# Side-chain swaps in a nanobody against head decoration protein

The nanobody covers a patch of head decoration protein made of strands and adjoining loops, where small residues such as glycine, alanine and threonine lie among several charged ones.

Target sequence: MPVRTFVLSQGLVRAVWPAKLADETVDYAVDWTARLAAGDAIGASTFELPKGLVSPKASNTDKVATVWISGGAAGQAYEIVNRVTTAKGAELAQAIRLRVKTR

Starting nanobody: QVQLVETGGGLVQPGGSLRLSCAASGFTISDYMMGWARQVPGKGLEWVSRISKSGITFYQDSVKGRFTISRDNAKSTVYLQMNSLKPEDTAVYYCAKFDFENGKLRTLWGQGTQVTVSS

Predicted complex (target, then binder):
Amino acid sequence: MPVRTFVLSQGLVRAVWPAKLADETVDYAVDWTARLAAGDAIGASTFELPKGLVSPKASNTDKVATVWISGGAAGQAYEIVNRVTTAKGAELAQAIRLRVKTR
Amino acid sequence: QVQLVETGGGLVQPGGSLRLSCAASGFTISDYMMGWARQVPGKGLEWVSRISKSGITFYQDSVKGRFTISRDNAKSTVYLQMNSLKPEDTAVYYCAKFDFENGKLRTLWGQGTQVTVSS
């Protein structure tokens, strides 16, 4: 199982990724399988990052959206939004919380 | 430069078949969901078919069972095989590349190819 993957459920769940250090650049993911209709797939994905965070890279498979994140200030919490469109035409979004920690 | 060029349209009788091709350049098509949409005269664009990165196919109900989308990633080409054509299939058909720009869905379209189904 990918270490920094948040697996969505059909119910409302607060989404939180494991914290990162300010000087790390690490990958995070959202597994959309449970929120996609049967037989559907991610068509396109983007991640909206707040000020202080930057992403050098993002990608997706049919079910999982991934983003690499760098930056952030130690002690701060951030909200990232993953927006996807699906092959069947749905437009979905999920907010995920990320805390930047001290060593 | 990113381009999509459709070919294979034409005039066909009801019940006939056509195969549309979409030649892509300037990007790697295996990185994207690709698809077909059509512009029926006097109406807006409507989607027809999509194919995911892994090759899973999706169809509008009105064409399911008659149309087949496929892709050849090595040739950078997407196809739409259209069988049992009906007059209501008359439209300009566009190839589509699905992406995001500035947080919003951005679909790149080709120039289109005319399909006319008439006796």

All structures and outcomes here are computed predictions, untested by experiment. Numbering is sequential along each chain, not by an antibody scheme. Each variant is made from and compared with the template, the best design so far. The first template is the starting nanobody, which cannot be placed reliably on the target.

Variant 1. The predicted affinity with S52H, K53H and S54K, all in the binding loop CDR2, trails that of the template. The swaps add two imidazole rings and shift a positive charge along the loop, but neither design has a dependable pose to explain the loss.

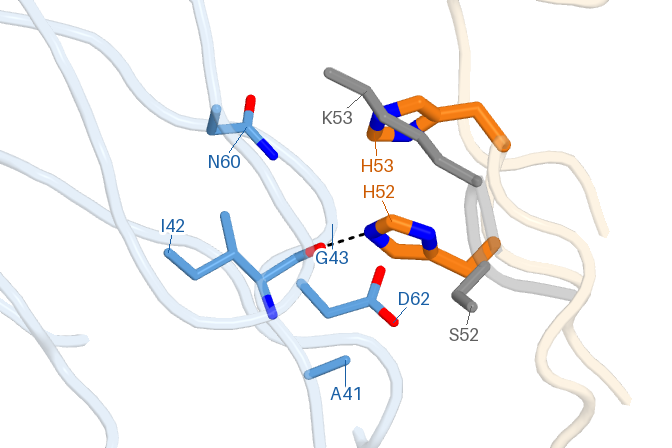
Binder swaps S52H and K53H near target A41, I42, G43, N60 and D62, with old side chains gray, new ones orange and target residues blue. In every panel, a dashed line is a polar contact in that particular model; the discussion ignores those that don't recur across predictions.

Variant 2. When K53T and F58L in CDR2 are made with L105D in CDR3, predicted binding goes down. The binder becomes more negative and loses hydrophobic surface. Its placement stays uncertain, so no contact can be blamed.

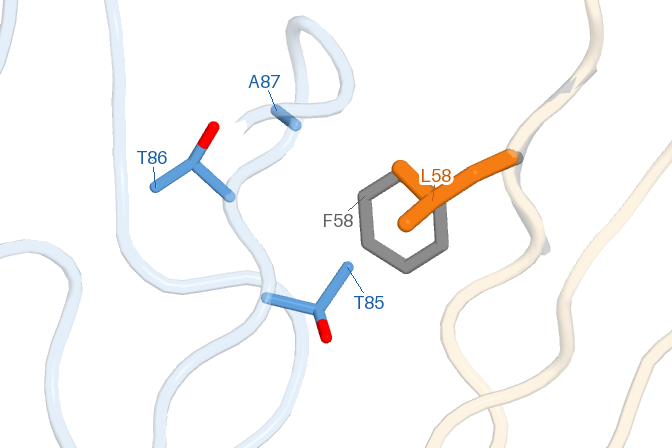
F58L near target T85, T86 and A87, with the old binder laid onto the new pose.

Variant 3. S54R in CDR2, with F100Y and L105T in CDR3, seems to hurt modelled binding. All three side chains become more polar, but their partners on the target are unresolved.

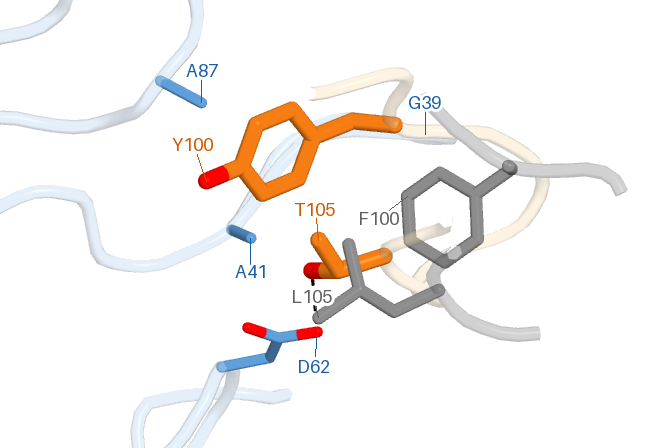
F100Y and L105T near target G39, A41, D62 and A87, with the old binder laid onto the new pose.

Variant 4. On this prediction, I56Y in CDR2 would make binding weaker. Replacing a branched aliphatic side chain with a phenol ring does not settle the pose, and the cause is unclear.

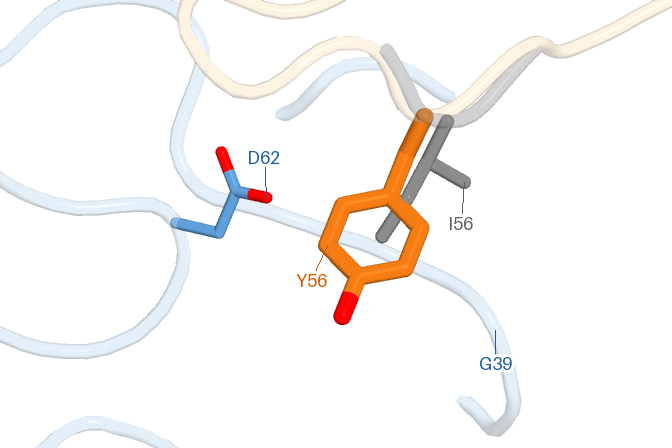
I56Y beside target G39 and D62.

Variant 5. The predicted affinity conferred by T107Y in CDR3 roughly equals that of the template. No trustworthy interface emerges with the larger side chain, and the starting nanobody remains the template.

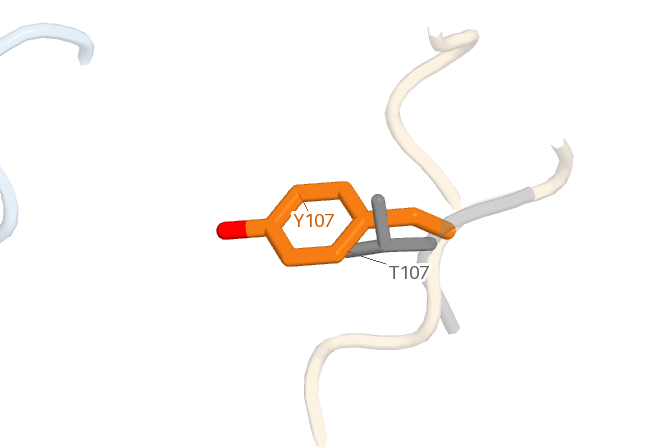
T107Y, with no target residue close enough to draw.

Variant 6. With S52G and F58L in CDR2 and F100L in CDR3, computed binding goes down. A hydroxyl and two aromatic rings are removed, although the docking is too doubtful to say which loss matters.

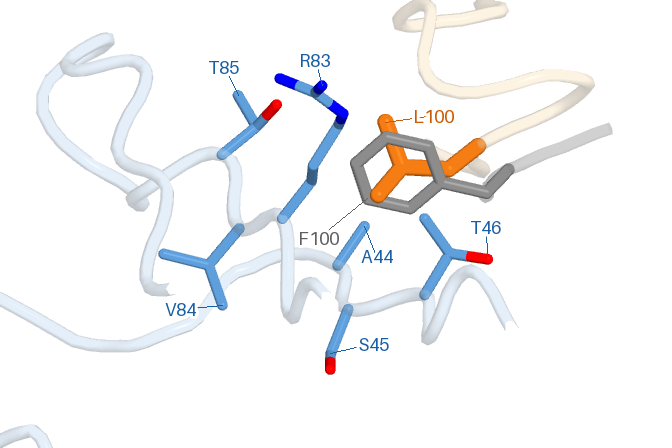
F100L near target A44 to T46 and R83 to T85.

Variant 7. S52T and I56Y in CDR2, with F100Y in CDR3, appear to help predicted binding greatly. A defined pose emerges. Binder Y100 lies against target strand residues A44, S45, T46, R83 and V84, and hydrogen-bonds to the backbone and side chain of target T85. Binder T52 hydrogen-bonds to target D62, which binder Y56 only grazes. A flat ring plausibly suits the small strand residues, but neither F100Y (variant 3) nor I56Y (variant 4) brought a gain before, so credit stays with the combination. This variant becomes the template.

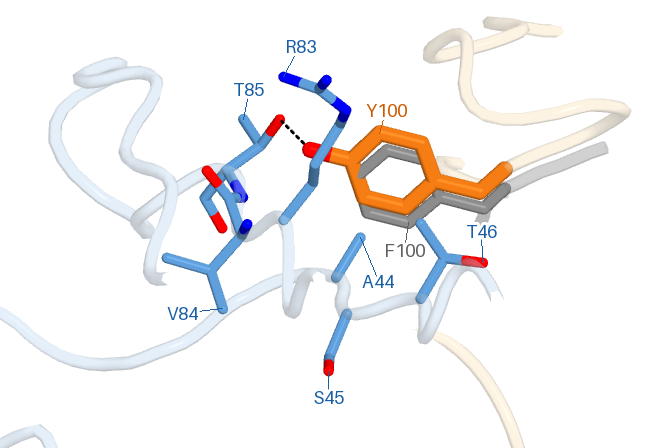
F100Y against target A44 to T46 and R83 to T85.

Variant 8. By this prediction, F98I in CDR3 would make binding stronger. The phenylalanine skims target A44, and the isoleucine skims both A44 and T85. Elsewhere, binder M33 shifts from target A87 to T86, and binder Y56 settles on target G39 and D40. Binder F58 leaves target D40, and binder Y100 loses its bond to the target T85 side chain. The benefit may therefore be indirect, with a smaller residue letting the loops reseat. F98I is carried forward.

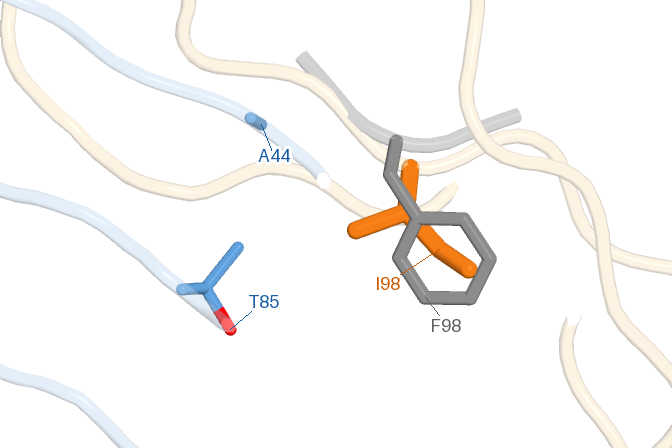
F98I beside target A44 and T85.

Variant 9. The expected affinity with M33W in CDR1, plus R50S and T52N in CDR2, falls far below the template's. In the template, binder M33 rests on target G43 and T86, binder R50 hydrogen-bonds to the target A87 backbone, and binder T52 bonds to target D62. The variant has no reliable pose. Added bulk at 33, lost reach at 50 and altered geometry at 52 could each contribute.

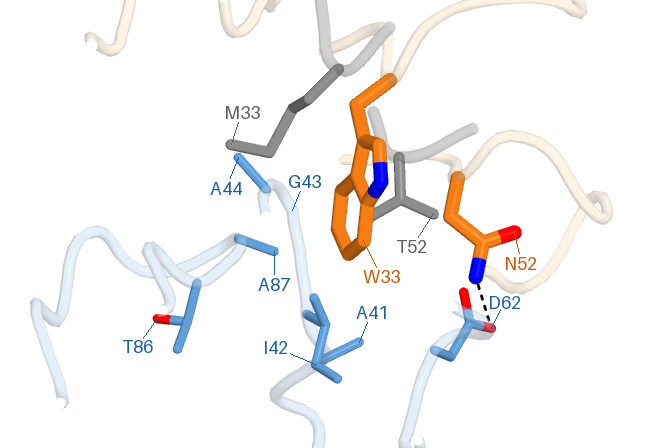
M33W and T52N among target A41 to A44, D62, T86 and A87.

Variant 10. If K53N is made in CDR2, predicted binding goes down. The lysine hydrogen-bonds to target N60, whereas the asparagine hardly reaches it. The bond from binder T52 to target D62 also disappears. Asparagine is polar but probably too short to span this gap.

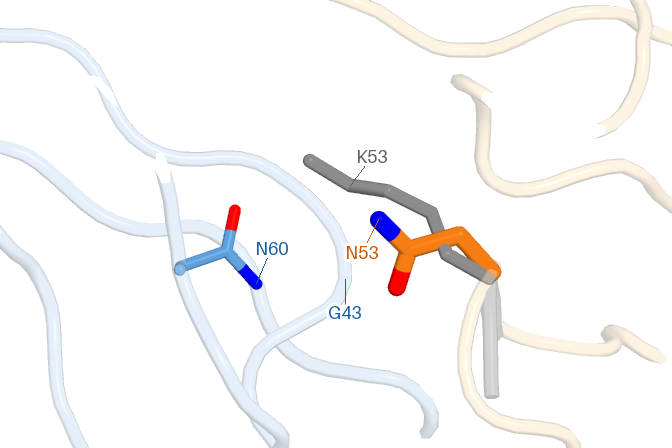
K53N beside target G43 and N60.

Variant 11. Y100V in CDR3 seems to hurt modelled binding severely. The tyrosine covers target A44 to T46, R83 and V84 and bonds to the backbone of V84 and T85, while valine keeps only T46. Binder T52 again loses target D62. The binder G103 backbone gains a hydrogen bond to target T46, and binder L105 moves onto target A44 and T46, but these apparently cannot replace the ring and its hydroxyl.

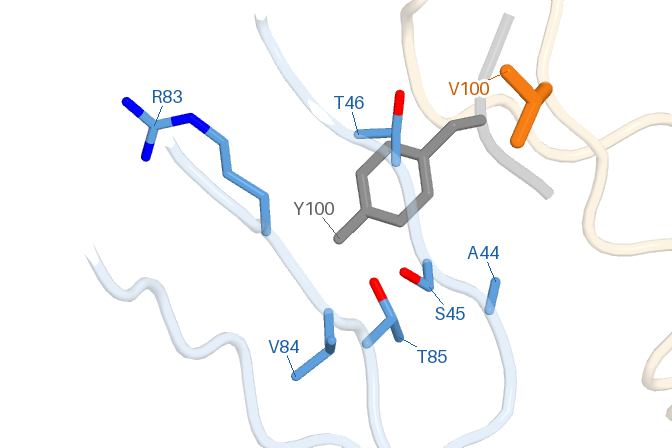
Y100V against target A44 to T46 and R83 to T85.

Variant 12. On this prediction, R50F in CDR2 would make binding much weaker. The arginine lies against target A87 and hydrogen-bonds to its backbone; with phenylalanine, the binder's placement becomes uncertain. This target loop likely needs a flexible hydrogen-bond donor, which a phenyl ring cannot supply.

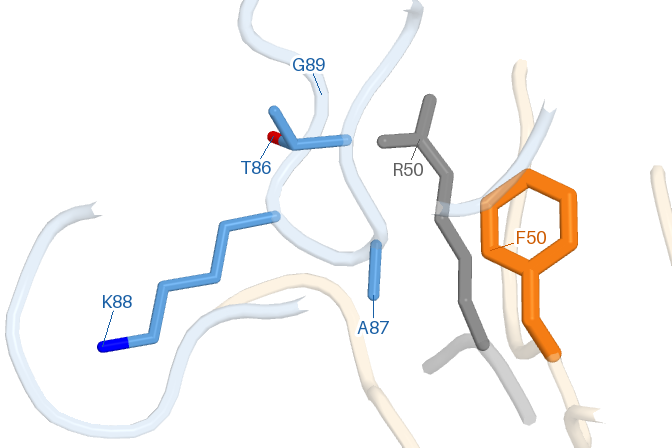
R50F beside target T86 to G89.

Variant 13. The computed affinity conferred by D99P, Y100W and G103Y, all in CDR3, trails the template's by a wide margin. In the template, binder D99 brushes target A44 and binder G103 brushes target T46 and E48, on either side of the closely packed Y100. No dependable pose remains. Proline may restrict the loop, or the larger rings may crowd it.

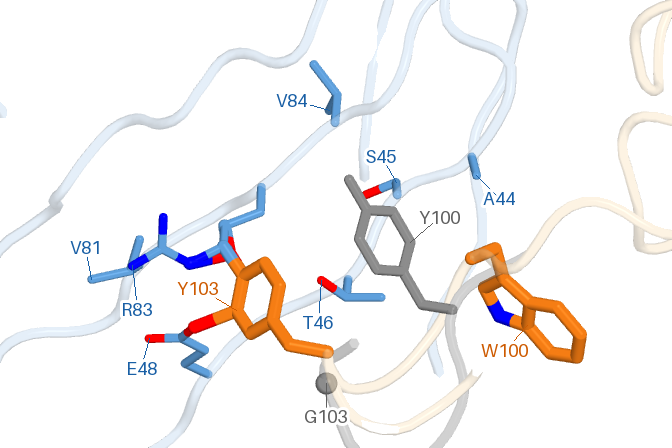
Y100W and G103Y near target A44 to T46, E48, V81, R83 and V84.

Variant 14. When R50K, Y56N and T57I are made in CDR2, predicted binding goes up. Binder K50 preserves arginine's packing and backbone bond at target A87. Binder N56 trades tyrosine's packing on target G39 to A41 for a hydrogen bond to D62, while position 57 makes no steady contact before or after. Binder M33 returns from target T86 to A87, and binder K53 and F58 gain packing on target N60 and G39, respectively. Another donor for the D62 carboxylate is a plausible benefit, though no swap is isolated. All three enter the template.

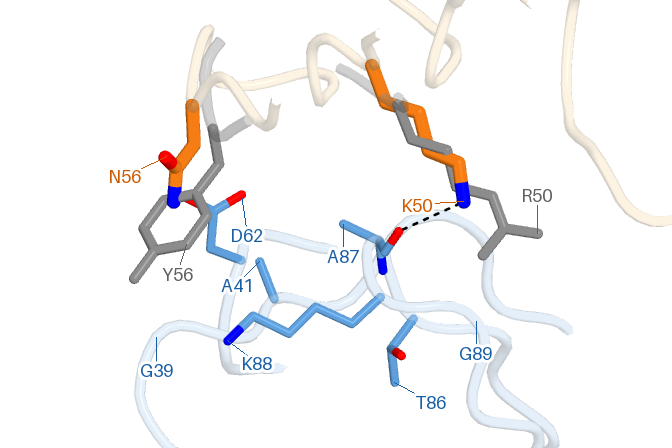
Y56N and R50K near target G39, A41, D62 and T86 to G89.

Variant 15. F58Y in CDR2, with Y100W and G103K in CDR3, appears to hurt computed binding. Binder Y58 keeps target A87 and K88 but loses G39 to A41. Binder W100 covers the same surface as tyrosine, yet bonds to the backbone of target A44 instead of V84 and T85, and binder K103 meets target E48. Binder N56 exchanges its bond to target D62 for contact with A41, and binder K53 stops packing against target N60. The larger side chains may displace CDR2.

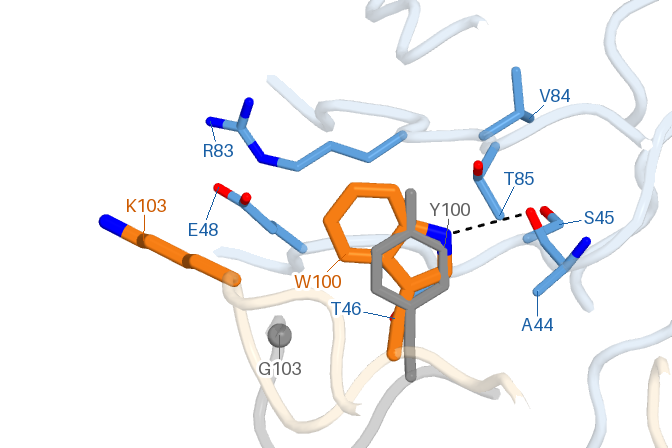
Y100W and G103K near target A44 to T46, E48 and R83 to T85.

Variant 16. As modelled, S54N in CDR2 would make binding weaker. The serine hydrogen-bonds to target D62, while asparagine bonds to the target N60 backbone instead. This suggests that a short hydroxyl aimed at the carboxylate is worth more than the substitute bond.

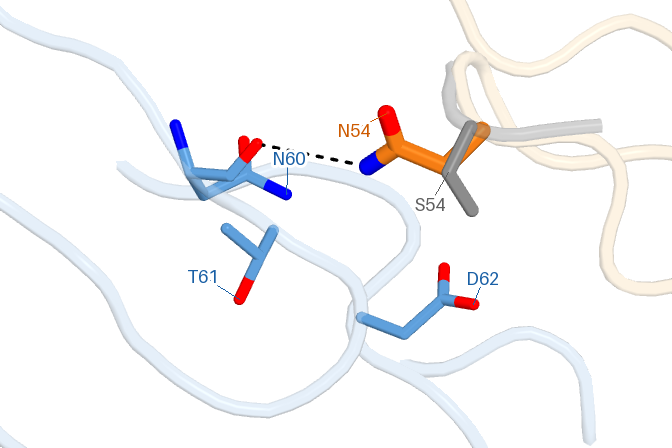
S54N beside target N60, T61 and D62.

Variant 17. The predicted affinity with M33F in CDR1, plus N56Y and F58Y in CDR2, lies far below the template's. In the template, binder M33 contacts target G43 and A87, binder N56 bonds to target D62, and binder F58 bridges two target loops. The variant cannot be docked with confidence. Crowding is possible, although earlier templates accommodate Y56.

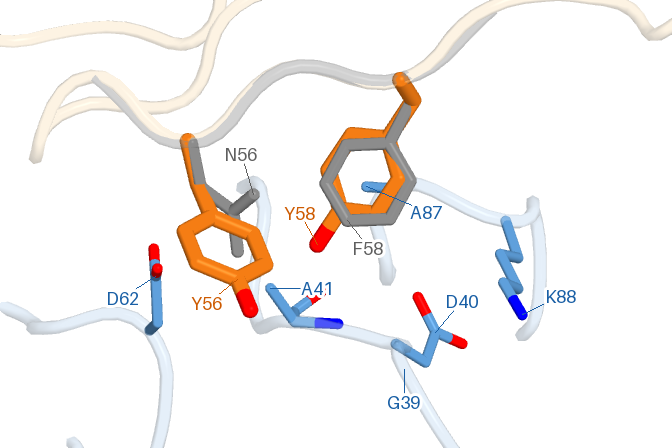
F58Y and N56Y near target G39 to A41, D62, A87 and K88, with the variant laid onto the earlier design's pose.

Variant 18. With K50R and T52S in CDR2 and Y100F in CDR3, expected binding drops sharply. Binder R50 bonds to the backbone of target A87 and K88, but binder S52 only grazes target I42 and D62, losing threonine's hydrogen bond. Binder F100 retains most of the ring's packing without the bonds to target V84 and T85. Binder N56 turns from target D62 to A41 and the G39 backbone. Binder M33 gains target T86, while binder K53 and F58 lose packing on target N60 and G39. The lost hydrogen bonds probably matter, though the swaps cannot be separated.

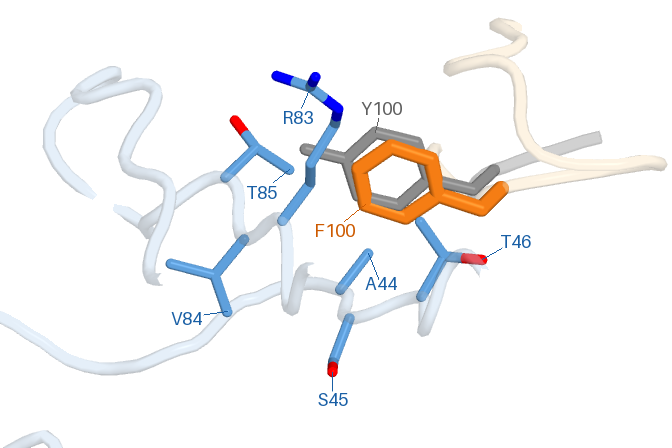
Y100F against target A44 to T46 and R83 to T85.

The best design overall is variant 14, which differs from the start by R50K, S52T, I56N, T57I, F98I and F100Y. It has a confidently modelled interface and is predicted to bind far better than the start.

Final sequence: QVQLVETGGGLVQPGGSLRLSCAASGFTISDYMMGWARQVPGKGLEWVSKITKSGNIFYQDSVKGRFTISRDNAKSTVYLQMNSLKPEDTAVYYCAKIDYENGKLRTLWGQGTQVTVSS

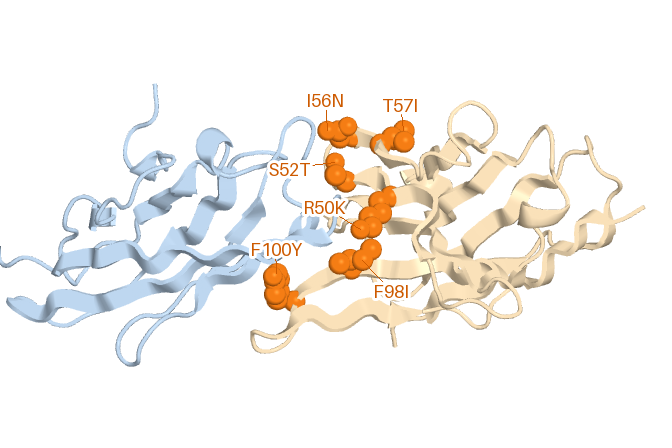
The final complex, with the target pale blue, the binder pale orange and side chains that differ from the start as orange spheres.

The predictions favor a tyrosine at binder position 100, its ring spread over target A44 to T46 and R83 to T85 and its hydroxyl available to the backbone. They also favor compact hydrogen-bond donors around target D62, supplied by binder T52, S54 and N56. Long, flexible donors suit binder position 53, where lysine reaches target N60, and position 50, where lysine or arginine reaches the target A87 backbone. Binder M33, F58 and L105 add hydrophobic packing, and isoleucine is preferred to phenylalanine at 98.

Single swaps argue against valine at binder position 100, phenylalanine at 50, and asparagine at 53 or 54. Aromatic residues at 33, tyrosine at 58, bulky residues at 103, and tryptophan or phenylalanine at 100 also look unfavorable, with less certainty because they are tried only alongside other swaps.